Q: The target is a bacterial ParB/Sulfiredoxin domain-containing protein: MLMSNPELPRLYTPGVVVRRSRLGVVNPETPISVYKDAAGNHALADGNHRSYKAWVLGIAGPERVVIGTIQKDVSQDPDFRPISDLRVIED

The starting nanobody is: QVQLQESGGGLVQAGGSLRLSCAASGSVSSGLPMGWYRQAPGKLRELVAAINGADRTAYADSVKGRFTISRDNAKNTVYLQMNSLKAEDTAVYYCNALLFSGDDFYSYWGQGTQVTVSS

The two are predicted to dock like this:
């Protein structure tokens, strides 16, 4: 049974942190670049700050421009994490 | 100018439950992104649970299925229901709130509440 086909693919990132000084100024609706993985998830190529801010605000998030593919399931790769796991660092 | 006050911490036996509360006051509107973090001695502060501006939630893997974050927007209060507590859950728990205002980003923290789980 196919339950949730209209949902956006889950968004993962190889990033670890976002910088406090950037979060105030980034536009969370500016398009981001992603790779499509083997399981249908998206992996961020660019847009950690925008994506994190969008998640925190609870808005739909930026348009995603698919720029390529990754030949693994990033949800199972410890080098990738959901956007909500990014840490805010002081700078 | 957001002030956060945690309550509900204490000593509890393993397998038991606690409910933490965090009341936000000051210049707040409803739907403020909030979360719970914890820090054990000698360890980095880690995310436990978060609730975003649209009431979507995220949890650390170590607490999924045992902890539930929720919110009463009418009271500007966020809760953490902690069930099936384990010794490894012993930590100071901190409430966090995030505020975006214009080009500025603010992060507010409570003073923390101790949770101690005994065997």
């Amino acid at each position: 049974m196919l339950m949730s086909n209209p949902e956006l693919p889950r968004l993962y990132t190889p990033g670890v942190v976002v910088r406090r000084s950037r979060l105030g100024v980034v536009n969370p609706e500016t398009p981001i670049s992603v790779y499509k993985d083997a399981a249908g998830n998206h992996a961020l190529a660019d847009g950690n700050h925008r994506s994190y801010k969008a998640w925190v605000l609870g808005i739909a998030g930026p348009e995603r421009v698919v720029i390529g593919t990754i030949q693994k399931d990033v949800s199972q790769d410890p080098d990738f994490r959901p956007i909500s796991d990014l840490r805010v660092i002081e700078d | 100018q957001v002030q956060l006050q945690e309550s509900g911490g204490g000593l509890v036996q393993a397998g038991g439950s606690l409910r933490l509360s965090c009341a936000a006051s000051g210049s707040v509107s409803s739907g403020l992104p909030m979360g719970w973090y914890r820090q054990a001695p000698g360890k980095l502060r880690e995310l436990v649970a978060a609730i975003n501006g649209a009431d979507r939630t995220a949890y650390a893997d170590s607490v999924k299925g045992r902890f539930t974050i929720s919110r009463d927007n009418a009271k500007n209060t966020v809760y953490l229901q902690m069930n099936s507590l384990k010794a490894e859950d012993t930590a100071v728990y901190y409430c966090n709130a995030l505020l975006f205002s214009g080009d500025d980003f603010y992060s507010y923290w409570g003073q923390g509440t101790q949770v101690t789980v005994s065997s």

A: All structures and binding outcomes here are computed predictions, not experimental measurements.

Q: Numbering sequentially along each chain, what does N to K at position 52 in the binder's CDR2 do?

A: The starting design has no reliable pose, so N52's partners are unknown. The swap ranks lower and is dropped. Its pose is also uncertain, leaving the result unexplained.

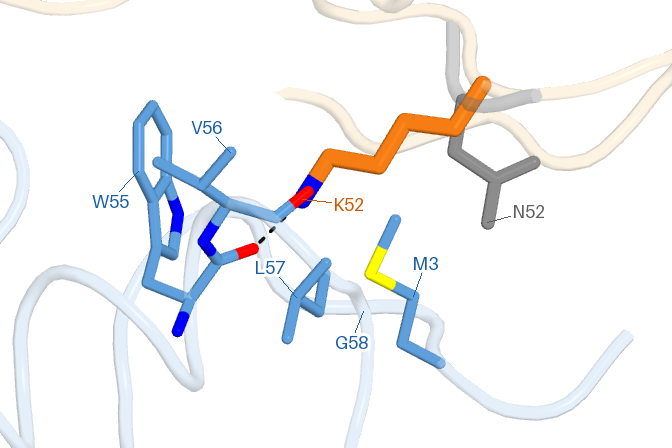
N to K at position 52, with the old binder laid onto the new pose, the old side chain gray, the new one orange, and target W55, V56 and L57 blue. Dashes in these pictures mark polar contacts in a single prediction; a bond that most other predictions lack is treated as absent in the text.

Q: What about F to W at position 100, in CDR3?

A: F100's contacts are likewise unknown. Predicted binding is weaker than at the start, and no dependable pose shows where the larger ring goes.

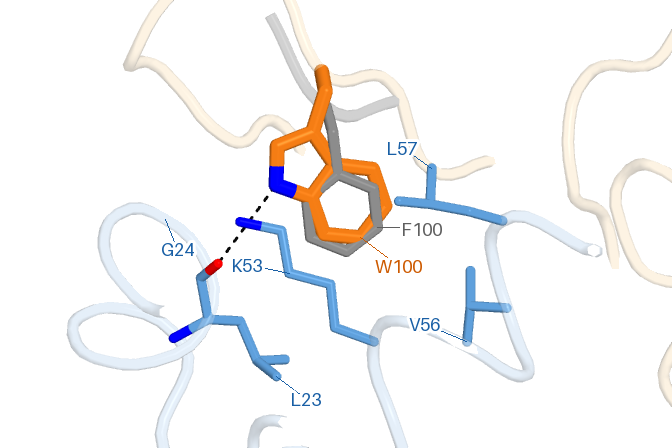
F to W at position 100, with target K53, V56 and L57.

Q: And D to T at position 104, also in CDR3?

A: D104 cannot be placed against the target either. Trading its negative charge for a neutral hydroxyl is expected to reduce affinity, and the pose stays unresolved.

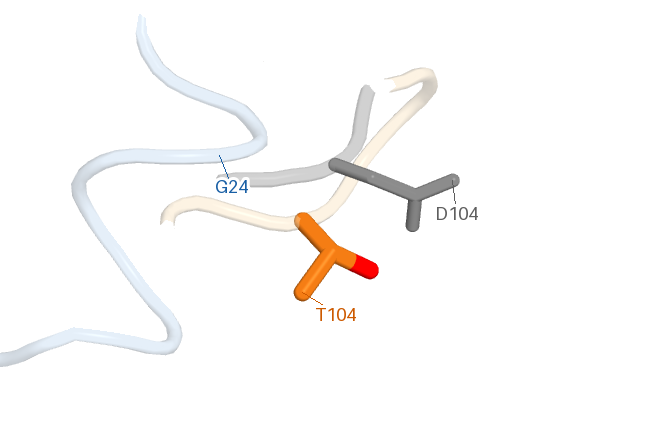
D to T at position 104, with target G24.

Q: How does D to P at position 104 fare?

A: Replacing the same unplaced aspartate, it ranks below the start. Proline restricts the backbone, but there are no trustworthy contacts to show whether that matters.

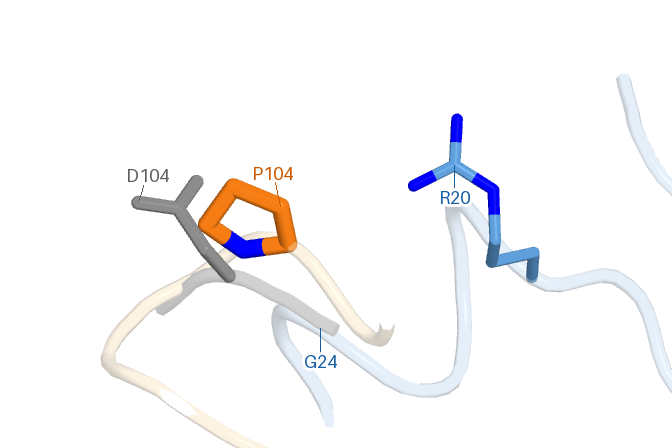
D to P at position 104, with target R20 and G24.

Q: What happens with G to D at position 53, in CDR2?

A: G53 has no known partners. Adding an acidic side chain weakens predicted binding, with no settled pose to explain why.

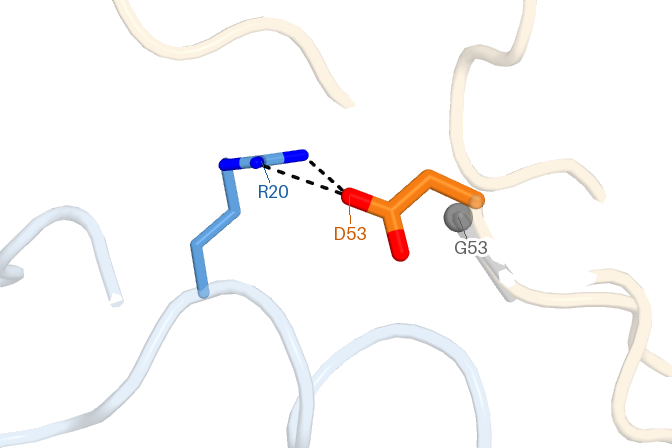
G to D at position 53, with target R20 and the old binder laid onto the new pose.

Q: And F to L at position 100?

A: What the ring touches is still unclear. The smaller, nonaromatic leucine ranks lower, and its placement is uncertain too.

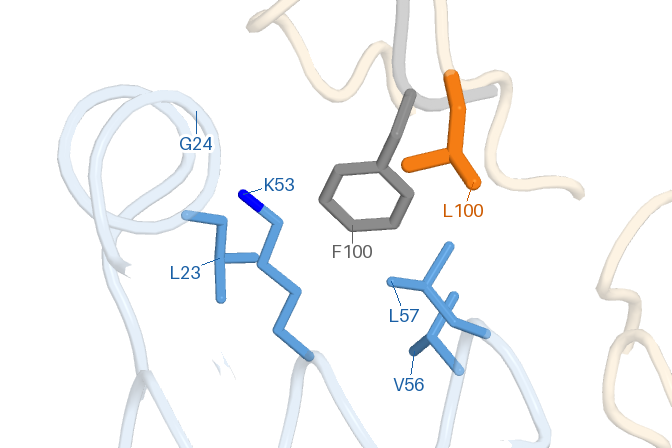
F to L at position 100, with target K53, V56 and L57.

Q: What about N to F at position 52?

A: N52's contacts remain undefined. The swap is expected to reduce affinity and gives no pose firm enough to interpret. The start is still the best design so far.

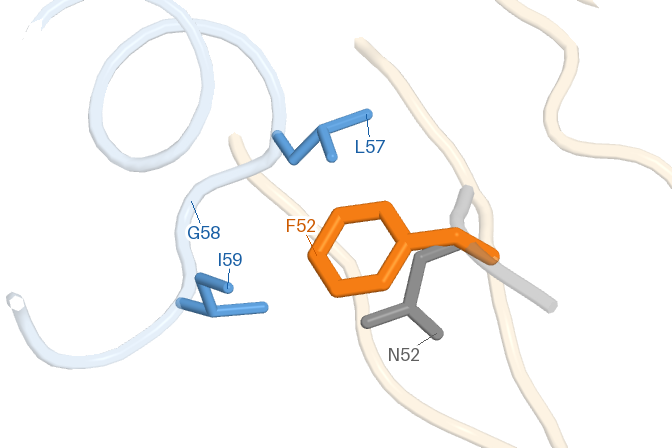
N to F at position 52, with target L57, G58 and I59 and the old binder laid onto the new pose.

Q: How does G to R at position 53 compare?

A: Against the unplaced glycine, predicted binding is stronger, making this the best design so far. A credible pose emerges: binder R53 rests against target L57 and forms a backbone-to-backbone hydrogen bond with target V56. That bond needs no particular side chain, so arginine's advantage may be its long hydrocarbon stem, which offers packing that glycine and aspartate cannot.

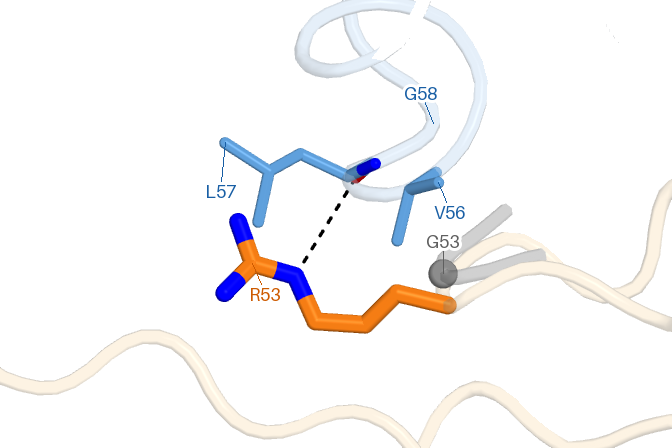
G to R at position 53, with target V56, L57 and G58.

Q: With R53 kept, what does S to Q at position 107 in CDR3 do?

A: S107 makes no consistent contact with the target. This step ranks higher and is carried forward. Q107 lies against target V88, probably because the longer side chain spans a gap that serine leaves open.

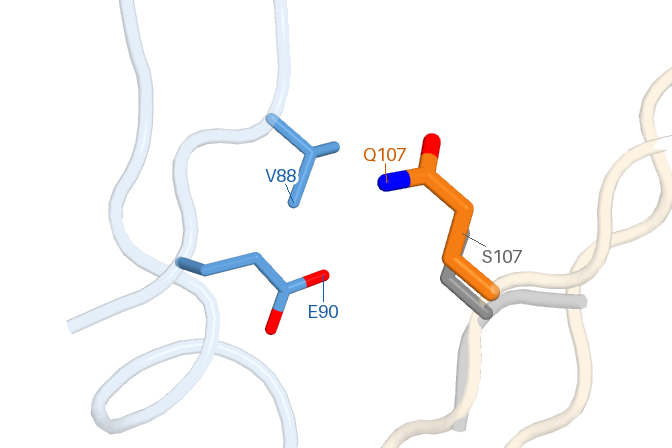
S to Q at position 107, with target V88 and E90.

Q: What about P to W at position 33, in CDR1?

A: P33 sits against target V56. Predicted binding becomes much weaker, so proline stays. The variant loses its reliable pose, which suggests that tryptophan is too bulky here or that the loop depends on proline's rigidity.

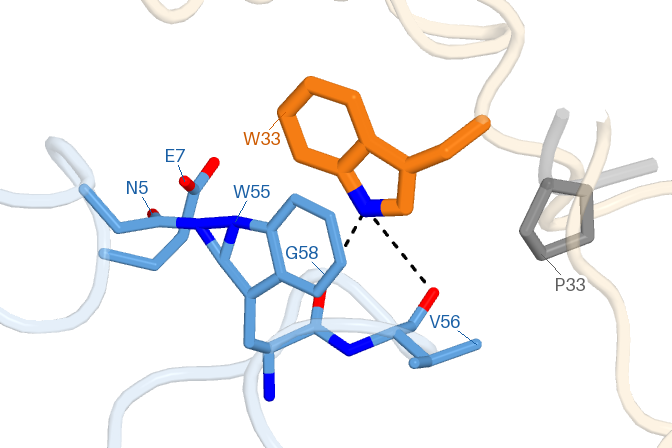
P to W at position 33, with target W55, V56 and G58.

Q: And R to I at position 56, in CDR2?

A: Binder R56 leans on target W55. The ranking is essentially unchanged, and the swap is not kept. Isoleucine touches the same tryptophan, so this contact seems not to need a positive charge.

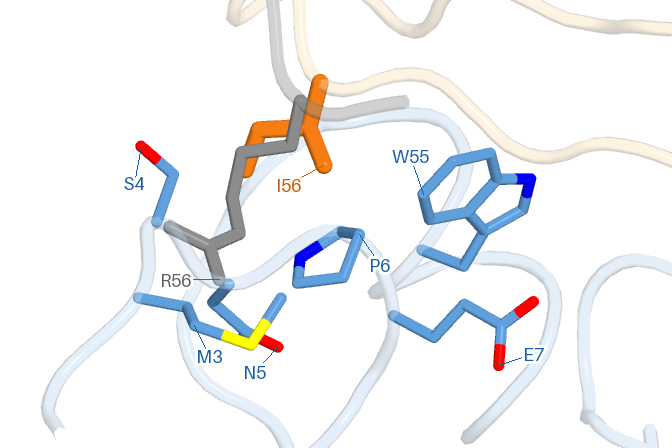
R to I at position 56, with target residues including E7 and W55.

Q: What does R to N at position 56 give?

A: It again replaces the arginine touching target W55, and predicted binding is about the same, so R56 stays. Asparagine has no persistent target contact, implying that packing from this position contributes little.

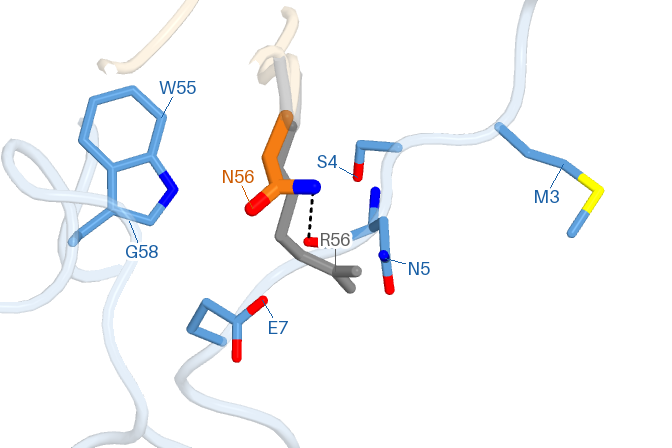
R to N at position 56, with target E7, W55 and G58.

Q: How about N to L at position 52?

A: In the best design so far, binder N52 hydrogen-bonds to the backbone of target W55 and nestles against target W55 and V56. The swap ranks far lower and is dropped. No dependable pose remains. Leucine is close to asparagine in size but lacks its amide, so losing the hydrogen bond is a likely cause.

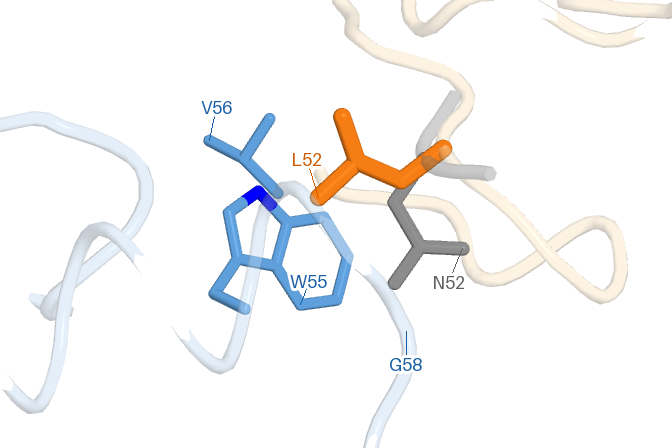
N to L at position 52, laid onto the earlier design's pose, with target W55, V56 and G58.

Q: And N to I at position 52?

A: This removes the same asparagine from beside target W55 and V56. It is expected to reduce affinity sharply, so N52 stays. The pose again becomes uncertain. A preference for a short, neutral hydrogen-bonding side chain would fit both steps, as well as the earlier lysine and phenylalanine results.

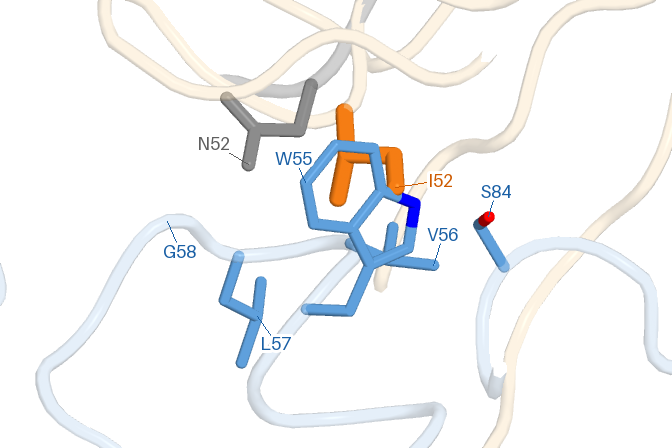
N to I at position 52, laid onto the earlier design's pose, with target W55, V56 and L57.

Q: What happens with F to V at position 105, in CDR3?

A: F105 contacts target R20, L23 and V88, and its backbone hydrogen-bonds to R20. Predicted binding is much stronger with valine, giving a new best design so far.

V105 keeps the bond and the packing with R20 and L23 but no longer reaches V88. Elsewhere, binder Q107 gains a hydrogen bond to target V88's backbone, while binder L98 loses contact with target V56. Removing the bulky ring may let CDR3 settle where Q107 can make that bond.

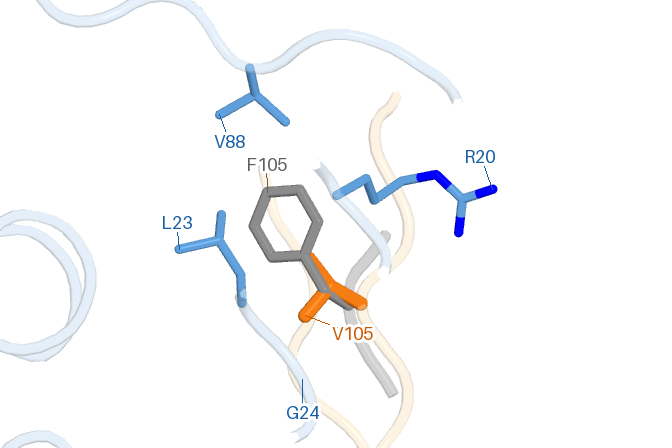
F to V at position 105, with target R20, L23 and V88.

Q: From there, what about V to L at position 105?

A: V105 touches target R20 and L23, with its backbone bonded to R20. Leucine ranks far lower, so valine is retained. L105 makes the same contacts, and binder L98 regains target V56, so the contacts alone do not explain the drop. Since phenylalanine also trails valine, a compact side chain that branches near the backbone may suit the loop's shape.

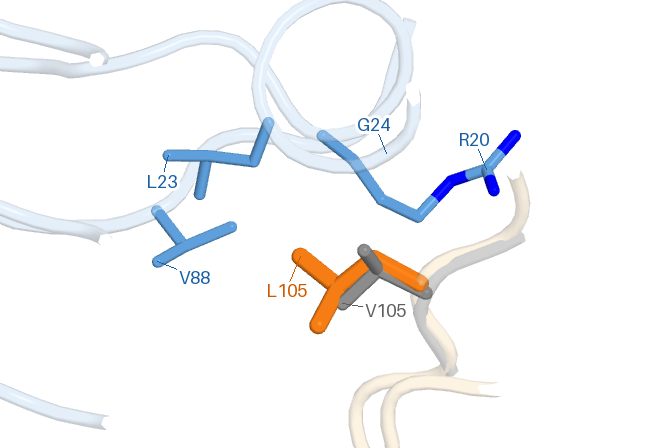
V to L at position 105, with target R20, L23 and V88.

Q: Which design is best overall?

A: It combines G to R at position 53, F to V at position 105 and S to Q at position 107. It ranks far above the start and has a confidently predicted interface: QVQLQESGGGLVQAGGSLRLSCAASGSVSSGLPMGWYRQAPGKLRELVAAINRADRTAYADSVKGRFTISRDNAKNTVYLQMNSLKAEDTAVYYCNALLFSGDDVYQYWGQGTQVTVSS

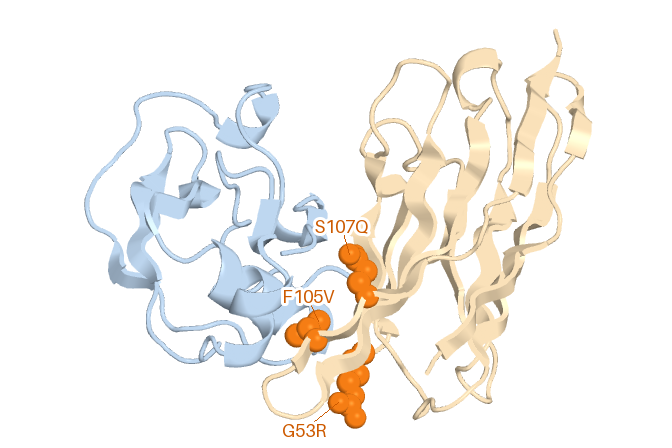
The final complex, with the target pale blue, the binder pale orange and the side chains that differ from the start as orange spheres.

Q: What does this target want from a binder?

A: The predictions favor nonpolar packing secured by hydrogen bonds involving backbone atoms. Around target residues 52 to 58, they favor proline at binder position 33 against V56, asparagine at 52 bonded to W55's backbone, and a long side chain such as arginine at 53 against L57. Binder F100 covers target K53, V56 and L57, and outranks tryptophan and leucine, though only in comparisons without a reliable pose.

Further along CDR3, they favor compact valine at 105 against target R20 and L23, and glutamine at 107, which in the final design hydrogen-bonds to target E90 and to V88's backbone. Binder L47, A54, A58, L98 and D103 also touch the target, but no swap tests them. Binder position 56 tolerates both isoleucine and asparagine.

The predictions argue most strongly against tryptophan at binder position 33, hydrophobic replacements at 52, and the larger leucine or phenylalanine at 105. With less structural support, they also disfavor lysine at 52, aspartate at 53, and threonine or proline at 104.